User: The target is the bacterial small ribosomal subunit protein uS11: MAKVRGTIRKKKIKKRVSSAVAKIKATFNNTIITIIDDNGEVLTWASGGTVGYSGSKKSTPFASQMAAENCVKVLTDMGVKSMEINYAGPGPGREPAIKVFQNSDIRVTGIKDETPTPYNGCKLKKRKRA

The starting design is a 90-residue minibinder: DKKEQIKRLKRNIRSLVSMFGGKLEDPDELDAFYELLKSVIDKNIDAFDSPQVKRDLKRILRKLKKLKKSGDFDEFKKYAKKLRDLIERQ

Computed backbone of the complex, before any changes:
Amino acid sequence: MAKVRGTIRKKKIKKRVSSAVAKIKATFNNTIITIIDDNGEVLTWASGGTVGYSGSKKSTPFASQMAAENCVKVLTDMGVKSMEINYAGPGPGREPAIKVFQNSDIRVTGIKDETPTPYNGCKLKKRKRA
Amino acid sequence: DKKEQIKRLKRNIRSLVSMFGGKLEDPDELDAFYELLKSVIDKNIDAFDSPQVKRDLKRILRKLKKLKKSGDFDEFKKYAKKLRDLIERQ
Repeated sequence: MAKVRGTIRKKKIKKRVSSAVAKIKATFNNTIITIIDDNGEVLTWASGGTVGYSGSKKSTPFASQMAAENCVKVLTDMGVKSMEINYAGPGPGREPAIKVFQNSDIRVTGIKDETPTPYNGCKLKKRKRA
Repeated sequence: DKKEQIKRLKRNIRSLVSMFGGKLEDPDELDAFYELLKSVIDKNIDAFDSPQVKRDLKRILRKLKKLKKSGDFDEFKKYAKKLRDLIERQ
């Protein structure tokens, strides 16, 4: 009984997670990283916007690196030992984000390209809406 | 077993909807959140016994897809909350 009131105030639920999936969406305008556990539950997320950038600067390598580092902190706090990386999109933040995870203490067990086609990028005169 | 699956789904949907609590005005972030919502619902749709609940969930997802494409962030957030509330009632 005595532990009920204040024990969980430190922060959010102290969940123990052994493995996770990082979904990286790298567009020309932003890099978005979402961390999901084995059950599909979202554990945390970060983006170029959440680390303080705006506009197309959200997709820069540095913004992506910062977003990925924030995710690594959460994964480490949860005790994650291994992870997969699922990425989509051609943006410049993709490789920097992947490198942060690969250089972390977390074992990267797989990397998958989940890019849907066609890209949302520009082609000459065809307009992206087509 | 289905009861526990639904409990985890409720927790997951609360987390996803709370991700809109920050300033989320980027269409790419909206698209990413829609894809996550869709994935979570699709993986768990069979845990619901009611065909009407399943149809309602799918209808809300179709609306969310349209709203993310049009960039209607306020309406998207409203329907994401409707999705959460429907699941919470289960």

How does it sit?

Reply: Its first two helices and their connecting loop lie against the target's strands and loops. From helix 1, Arg8, Arg11, Asn12, Leu16 and Met19 meet the target's Asn39 to Val42 stretch and Trp45. Further along, Asp26, Asp28, Glu29 and Asp31 face a polar target patch that includes Lys25, Thr27, Asn30, Ser47 and Lys58. Every structure and effect described here comes from prediction, not measurement.

User: The first variant swaps G22P in the loop and N44F in helix 2. Neither original residue holds a contact with the target. What happens?

Reply: It is expected to be a stronger binder and becomes the incumbent, the design that further swaps build on. Neither new residue engages the target, so contacts don't explain the gain. Proline may stiffen the loop, but the swaps aren't tested separately.

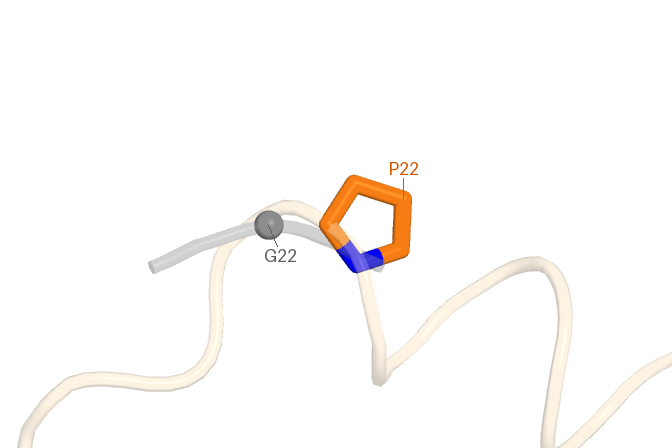
G22P, with no target residue near enough to draw; close-ups show old side chains in gray, new ones in orange and target residues in blue. The close-ups each come from a single predicted structure, whose polar contacts are dashed; some don't hold up in repeat predictions, and the text doesn't count them.

User: What about D31S and L36D in helix 2? Asp31 forms a salt bridge with target Lys25, and Leu36 rests on target Thr34 and Val42.

Reply: A far weaker binder is expected, with no reliable placement on the target, so the incumbent stays. Losing a charge pair could be responsible, as could putting a carboxylate against nonpolar surface.

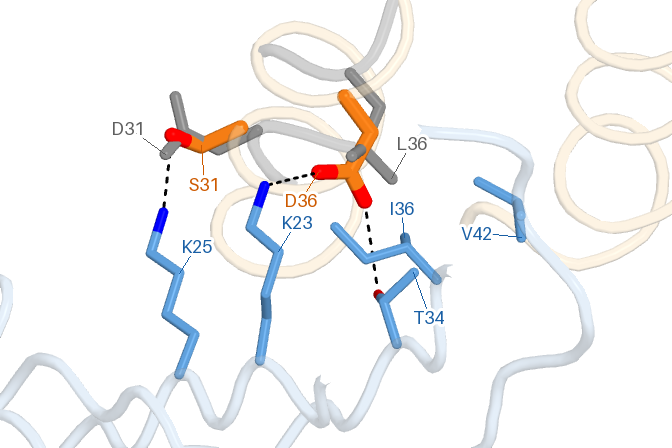
D31S and L36D, with target Lys25, Thr34 and Val42.

User: And M19L with F20A, in helix 1? Met19 lies along target Val42, Leu43 and Thr44 and makes a backbone hydrogen bond with target Trp45, which Phe20 leans on.

Reply: This variant is expected to bind much more weakly and is dropped. Leu19 touches only Trp45, and Ala20 hardly reaches it. Removing the phenyl ring may leave a gap beside the tryptophan, though this pair can't apportion blame.

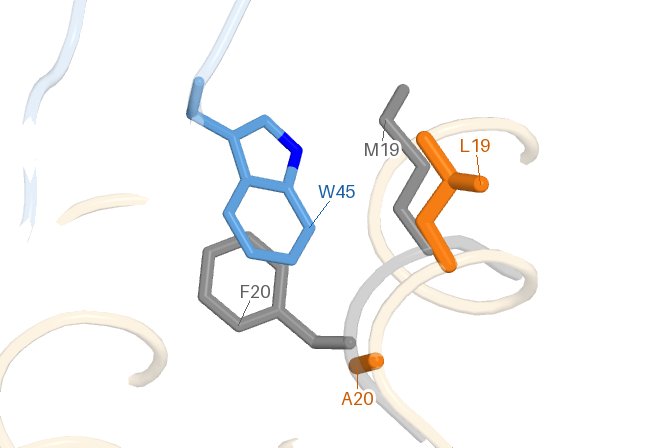
M19L and F20A beside target Trp45, with the old binder laid onto the new pose.

User: Next come S15N and F20Q. Ser15 grazes target Glu41 and Val42, while Phe20 sits against target Trp45.

Reply: Expect a much weaker binder; neither swap is kept. Asn15 has no lasting contact, and Gln20 only skims the tryptophan. A polar amide probably substitutes poorly for an aromatic ring here.

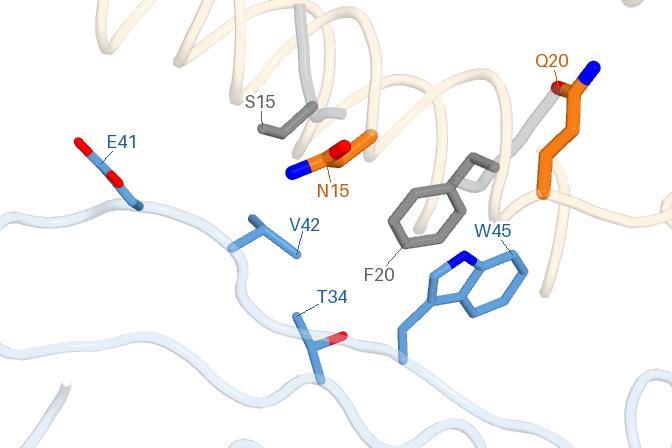
S15N and F20Q, with target Glu41, Val42 and Trp45.

User: How about E29W and A32D in helix 2? Glu29 hydrogen-bonds to target Asn30 and Ser47 and lies against target Ile32 and Trp45. Ala32 brushes target Lys25 and Ile32.

Reply: The result is expected to be a weaker binder, so the incumbent holds. The pose shifts: Trp29 meets target Trp45 and Thr50, while Asp32 takes over the bonds to Asn30 and Ser47 and pairs with target Lys58. That polar site seems to attract a carboxylate, but the rearrangement costs binder residues 19 and 20 their hold on Trp45.

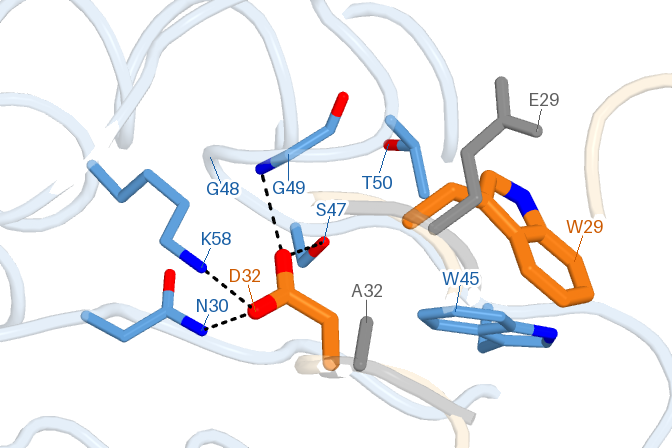
E29W and A32D near target Asn30, Trp45, Ser47 and Lys58, with the old binder laid onto the new pose.

User: Take R8K with F20A. Arg8 rests on target Asn39, and Phe20 on target Trp45.

Reply: Binding is expected to be far weaker, and the variant is set aside. No dependable pose emerges. All the variants that replace Phe20 fare badly, suggesting its ring matters, although each carries a second swap.

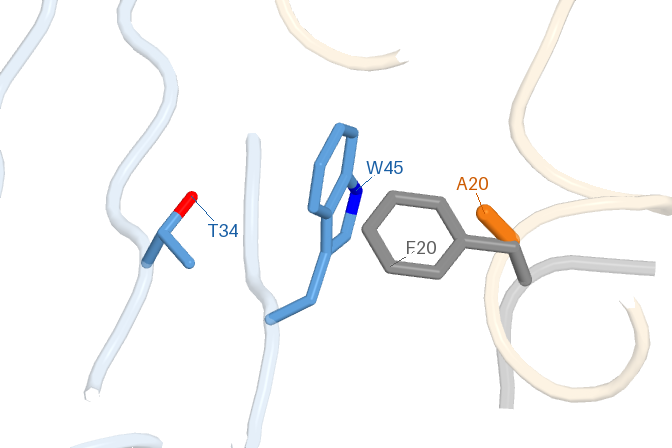
F20A, with target Thr34 and Trp45.

User: What of R11Q and N12T in helix 1? Arg11 forms a salt bridge with target Glu41. Asn12 touches that glutamate and hydrogen-bonds to the backbone of target Gly40.

Reply: They give a variant expected to be a much weaker binder, and are discarded. Gln11 makes no stable contact, and Thr12 merely leans on Gly40. The binder's Glu29 also loses its bond to target Asn30. Giving up both the charge and the amide probably loosens helix 1 from the target loop.

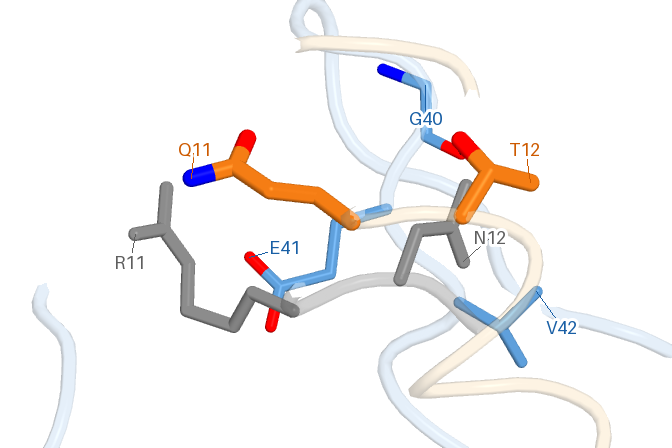
R11Q and N12T, with target Gly40, Glu41 and Val42.

User: Now R8E and D26E. Arg8 touches target Asn39; Asp26, in the loop, hydrogen-bonds to target Asn30 and pairs with target Lys58.

Reply: The incumbent stays, as this is expected to be a far weaker binder. Glu26 keeps the salt bridge but loses Asn30, Glu8 scarcely meets Asn39, and the binder's Asn12 lets go of target Gly40. Aspartate's shorter reach may suit position 26, or the charge reversal at 8 may unsettle helix 1.

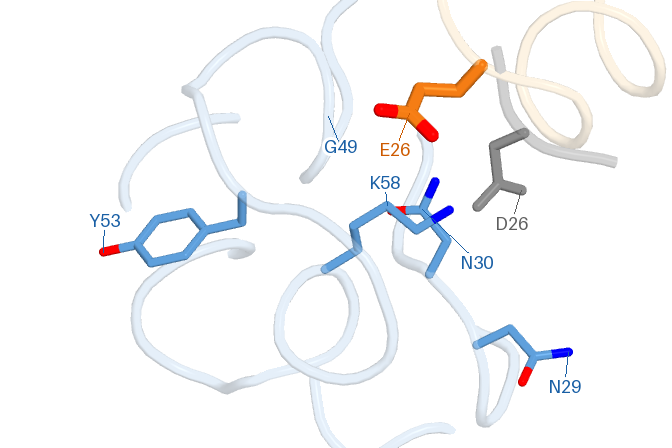
D26E, with target Asn30 and Lys58.

User: What about D1S with M19L? Asp1 has no regular target contact. Met19 covers target Val42 to Thr44 and has its backbone bond with target Trp45.

Reply: This one is expected to be a far stronger binder and becomes the incumbent. Leu19 retains Val42, Leu43 and the backbone bond, and the binder's Ser15 gains a hydrogen bond to target Glu41. Ser1 stays out of contact. Less flexible than methionine, leucine may seat the helix better, though D1S could contribute. The earlier loss with M19L now looks more attributable to F20A.

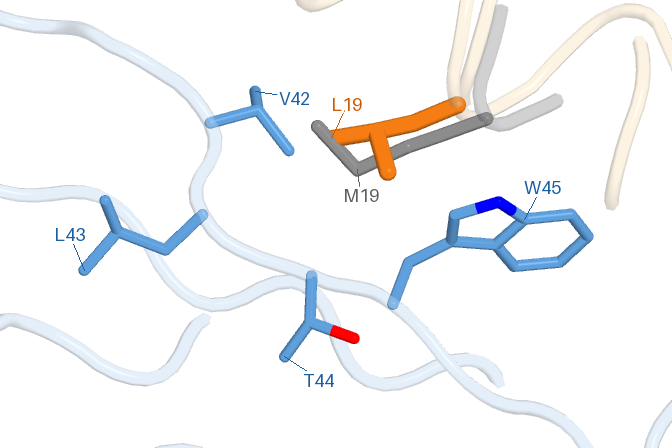
M19L, with target Val42, Leu43, Thr44 and Trp45.

User: And L24V with A32V? Leu24, in the loop, just reaches target Trp45, while Ala32 lightly touches target Lys25 and Ile32.

Reply: A stronger binder is expected, and both swaps enter the incumbent. Val24 settles against Trp45, and Val32 against Lys25 and Ile32. Compact branched side chains seem to turn glancing contacts into snug ones, though either swap could carry the gain.

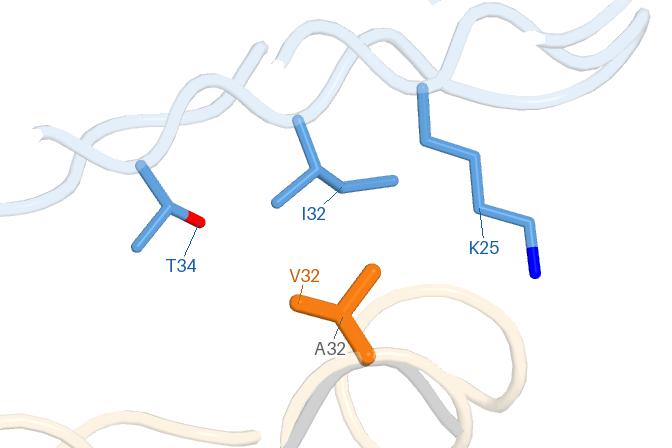
A32V, with target Lys25, Ile32 and Thr34.

User: Next are L16T and K66R. Leu16 grazes target Val42, and Lys66 in helix 3 has no target partner.

Reply: Expected binding is about the same, so neither is adopted. Thr16 also grazes Val42, and Arg66 finds no partner. The binder's Asn12 and Ser15 gain bonds to the target backbone, while Ser15 loses its earlier bond to target Glu41. Position 16 seems to tolerate a smaller side chain.

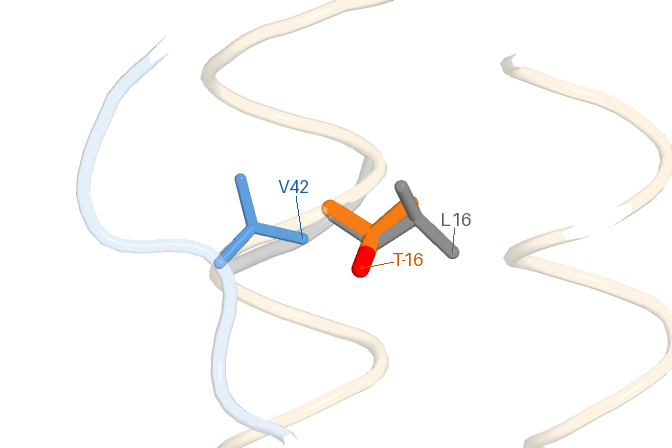
L16T, with target Val42.

User: How do S39E in helix 2 and K54R in helix 3 fare? Neither original residue engages the target.

Reply: The variant is expected to be a comparable binder, leaving the incumbent in place. Glu39 forms a salt bridge with target Lys23, and Arg54 makes no contact. The binder's Asn12 loses its bond to target Gly40, which might offset the new pair.

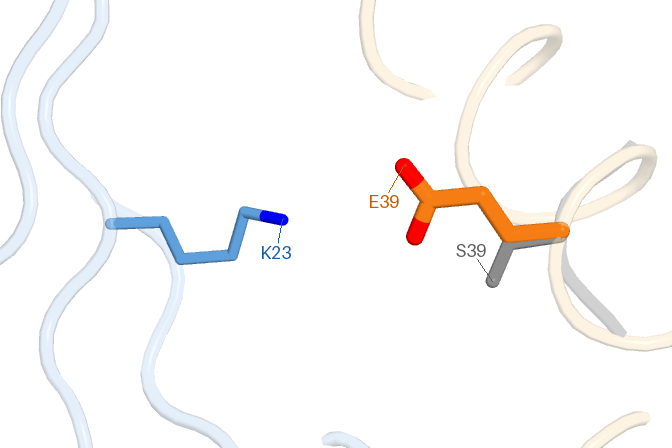
S39E, with target Lys23.

User: And S39E with K65R, another helix 3 position without target contact?

Reply: Again no real change in binding is expected, and it isn't kept. The bridge to target Lys23 returns, this time without that loss, while Arg65 stays uninvolved. An offset therefore seems less likely than a peripheral salt bridge simply adding little.

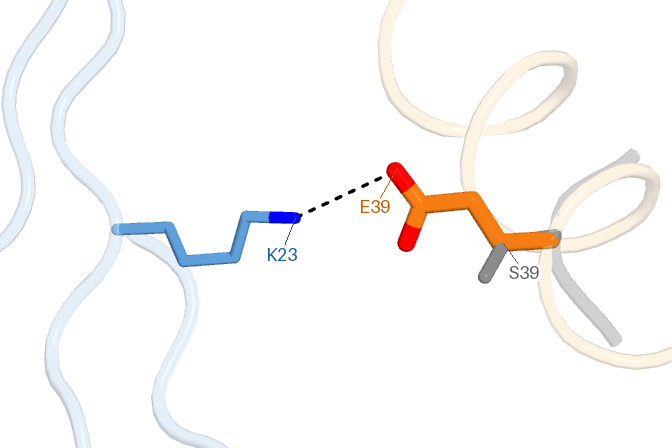
S39E, shown beside target Lys23.

User: What about D31E and D42Y in helix 2? Asp31 pairs with target Lys25; Asp42 has no contact.

Reply: It is expected to bind about as well as the incumbent, which remains. Glu31 only brushes Lys25, and Tyr42 doesn't engage the target. That bridge appears dispensable, which points toward L36D in the earlier D31S pairing, although serine also removes the charge.

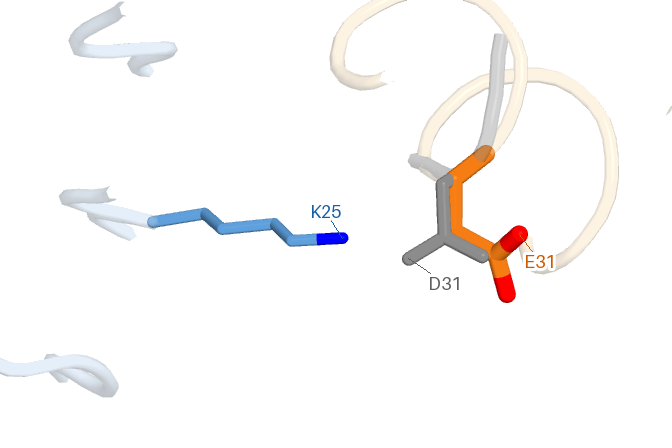
D31E, with target Lys25.

User: Consider E29D and L36I. Glu29 bonds to target Asn30 and Ser47 and lies on target Trp45. Leu36 now only skims target Thr34, Ile36 and Val42.

Reply: Conservative as they look, these swaps are expected to make a much weaker binder and are dropped. The complex has no trustworthy pose. Aspartate may be too short to reach glutamate's partners, or isoleucine's branching may disturb helix 2.

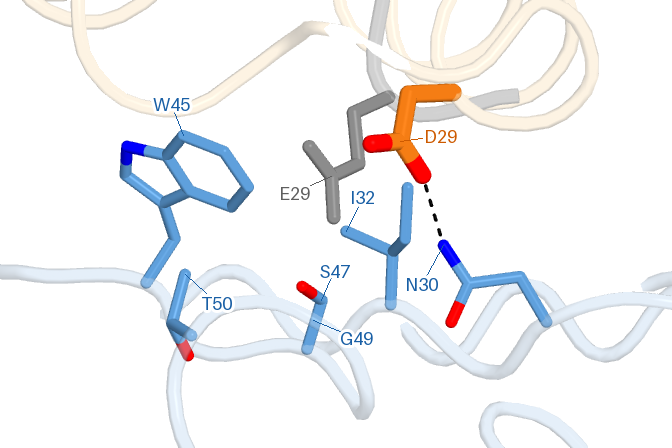
E29D, with target Asn30, Trp45 and Ser47.

User: And E29L with K38N? Glu29 has those same contacts, and Lys38 in helix 2 has none.

Reply: Far weaker binding is expected, so the incumbent stands. Leu29 lies against target Ile32 and Trp45 but cannot form the side-chain hydrogen bonds, and Asn38 makes no contact. The binder's Arg8, Asn12 and Phe20 also lose contacts. Nonpolar packing alone seems unable to replace the glutamate.

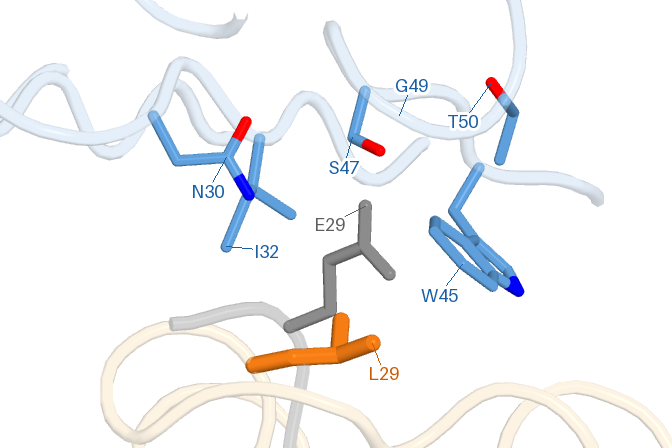
E29L, with target Asn30, Ile32, Trp45 and Ser47.

User: What about N12Q with E29S? Asn12 bonds to the backbone of target Asn39 and Gly40 and touches target Glu41, while Glu29 bonds to target Asn30 and Ser47.

Reply: This is expected to be a weaker binder and isn't adopted. Gln12 keeps the bond to Asn39 but only rests on Gly40. Ser29 touches target Trp45 and makes neither hydrogen bond. Both positions probably depend on placing a polar group at the proper distance.

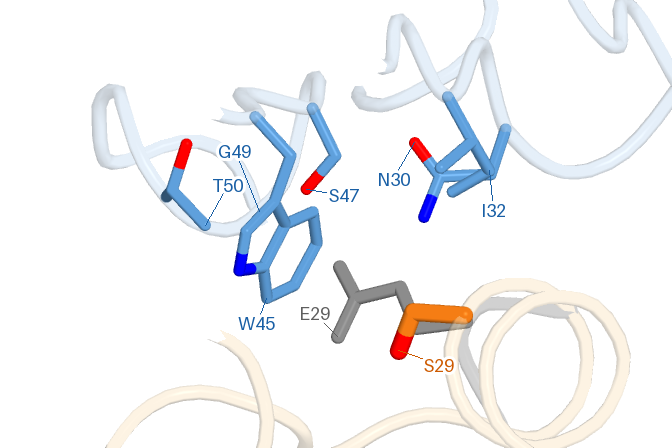
E29S, with target Asn30, Trp45 and Ser47.

User: And L19Y with V24P? Leu19 lies on target Val42 and Leu43 and has its backbone bond with target Trp45, which Val24 leans against.

Reply: Expect a much weaker binder, with the incumbent unchanged. Tyr19 retains only the backbone bond, Pro24 loses the tryptophan, and the binder's Ser15 no longer bonds to target Glu41. Tyrosine may be too bulky, and proline may reshape the loop.

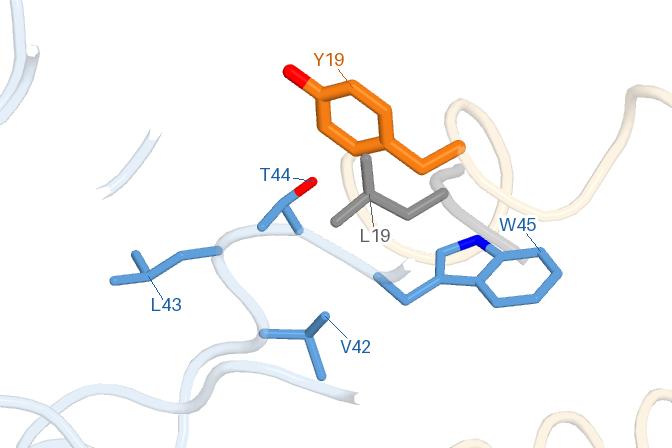
L19Y, with target Val42, Leu43, Thr44 and Trp45.

User: Which design comes out best overall?

Reply: The one carrying D1S, M19L, G22P, L24V, A32V and N44F. It is expected to be a far stronger binder than the start, and its interface is predicted with confidence.

Its sequence is: SKKEQIKRLKRNIRSLVSLFGPKVEDPDELDVFYELLKSVIDKFIDAFDSPQVKRDLKRILRKLKKLKKSGDFDEFKKYAKKLRDLIERQ

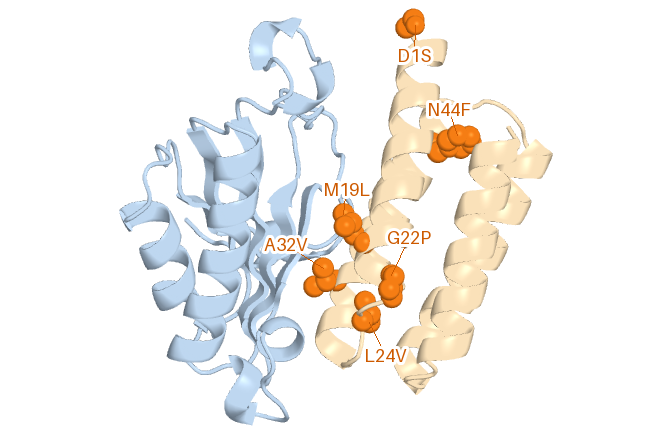
The whole final complex, with the target pale blue, the binder pale orange and side chains that differ from the start as orange spheres.

User: So what does this target want from a binder?

Reply: The predictions favor a nonpolar center flanked by polar anchors, though paired swaps leave individual contributions uncertain. In the center, the binder's aromatic Phe20 and compact Val24 meet target Trp45, Leu19 covers target Val42 and Leu43, and Val32 fits against target Lys25 and Ile32.

On one flank, they favor positive Arg11 opposite target Glu41, the Asn12 amide on the target's Asn39 and Gly40 backbone, and Arg8 and Ser15 alongside. On the other, they favor carboxylates of particular lengths: Glu29 for target Asn30 and Ser47, and Asp26 for target Asn30 and Lys58. Binder positions 16, 31 and 39 appear more forgiving, and an extra salt bridge at the edge brings no predicted gain.

The predictions argue against losing the ring at binder position 20, replacing Glu29 or Leu36, stripping the charge and amide from 11 and 12, or combining a bulky aromatic at 19 with proline at 24.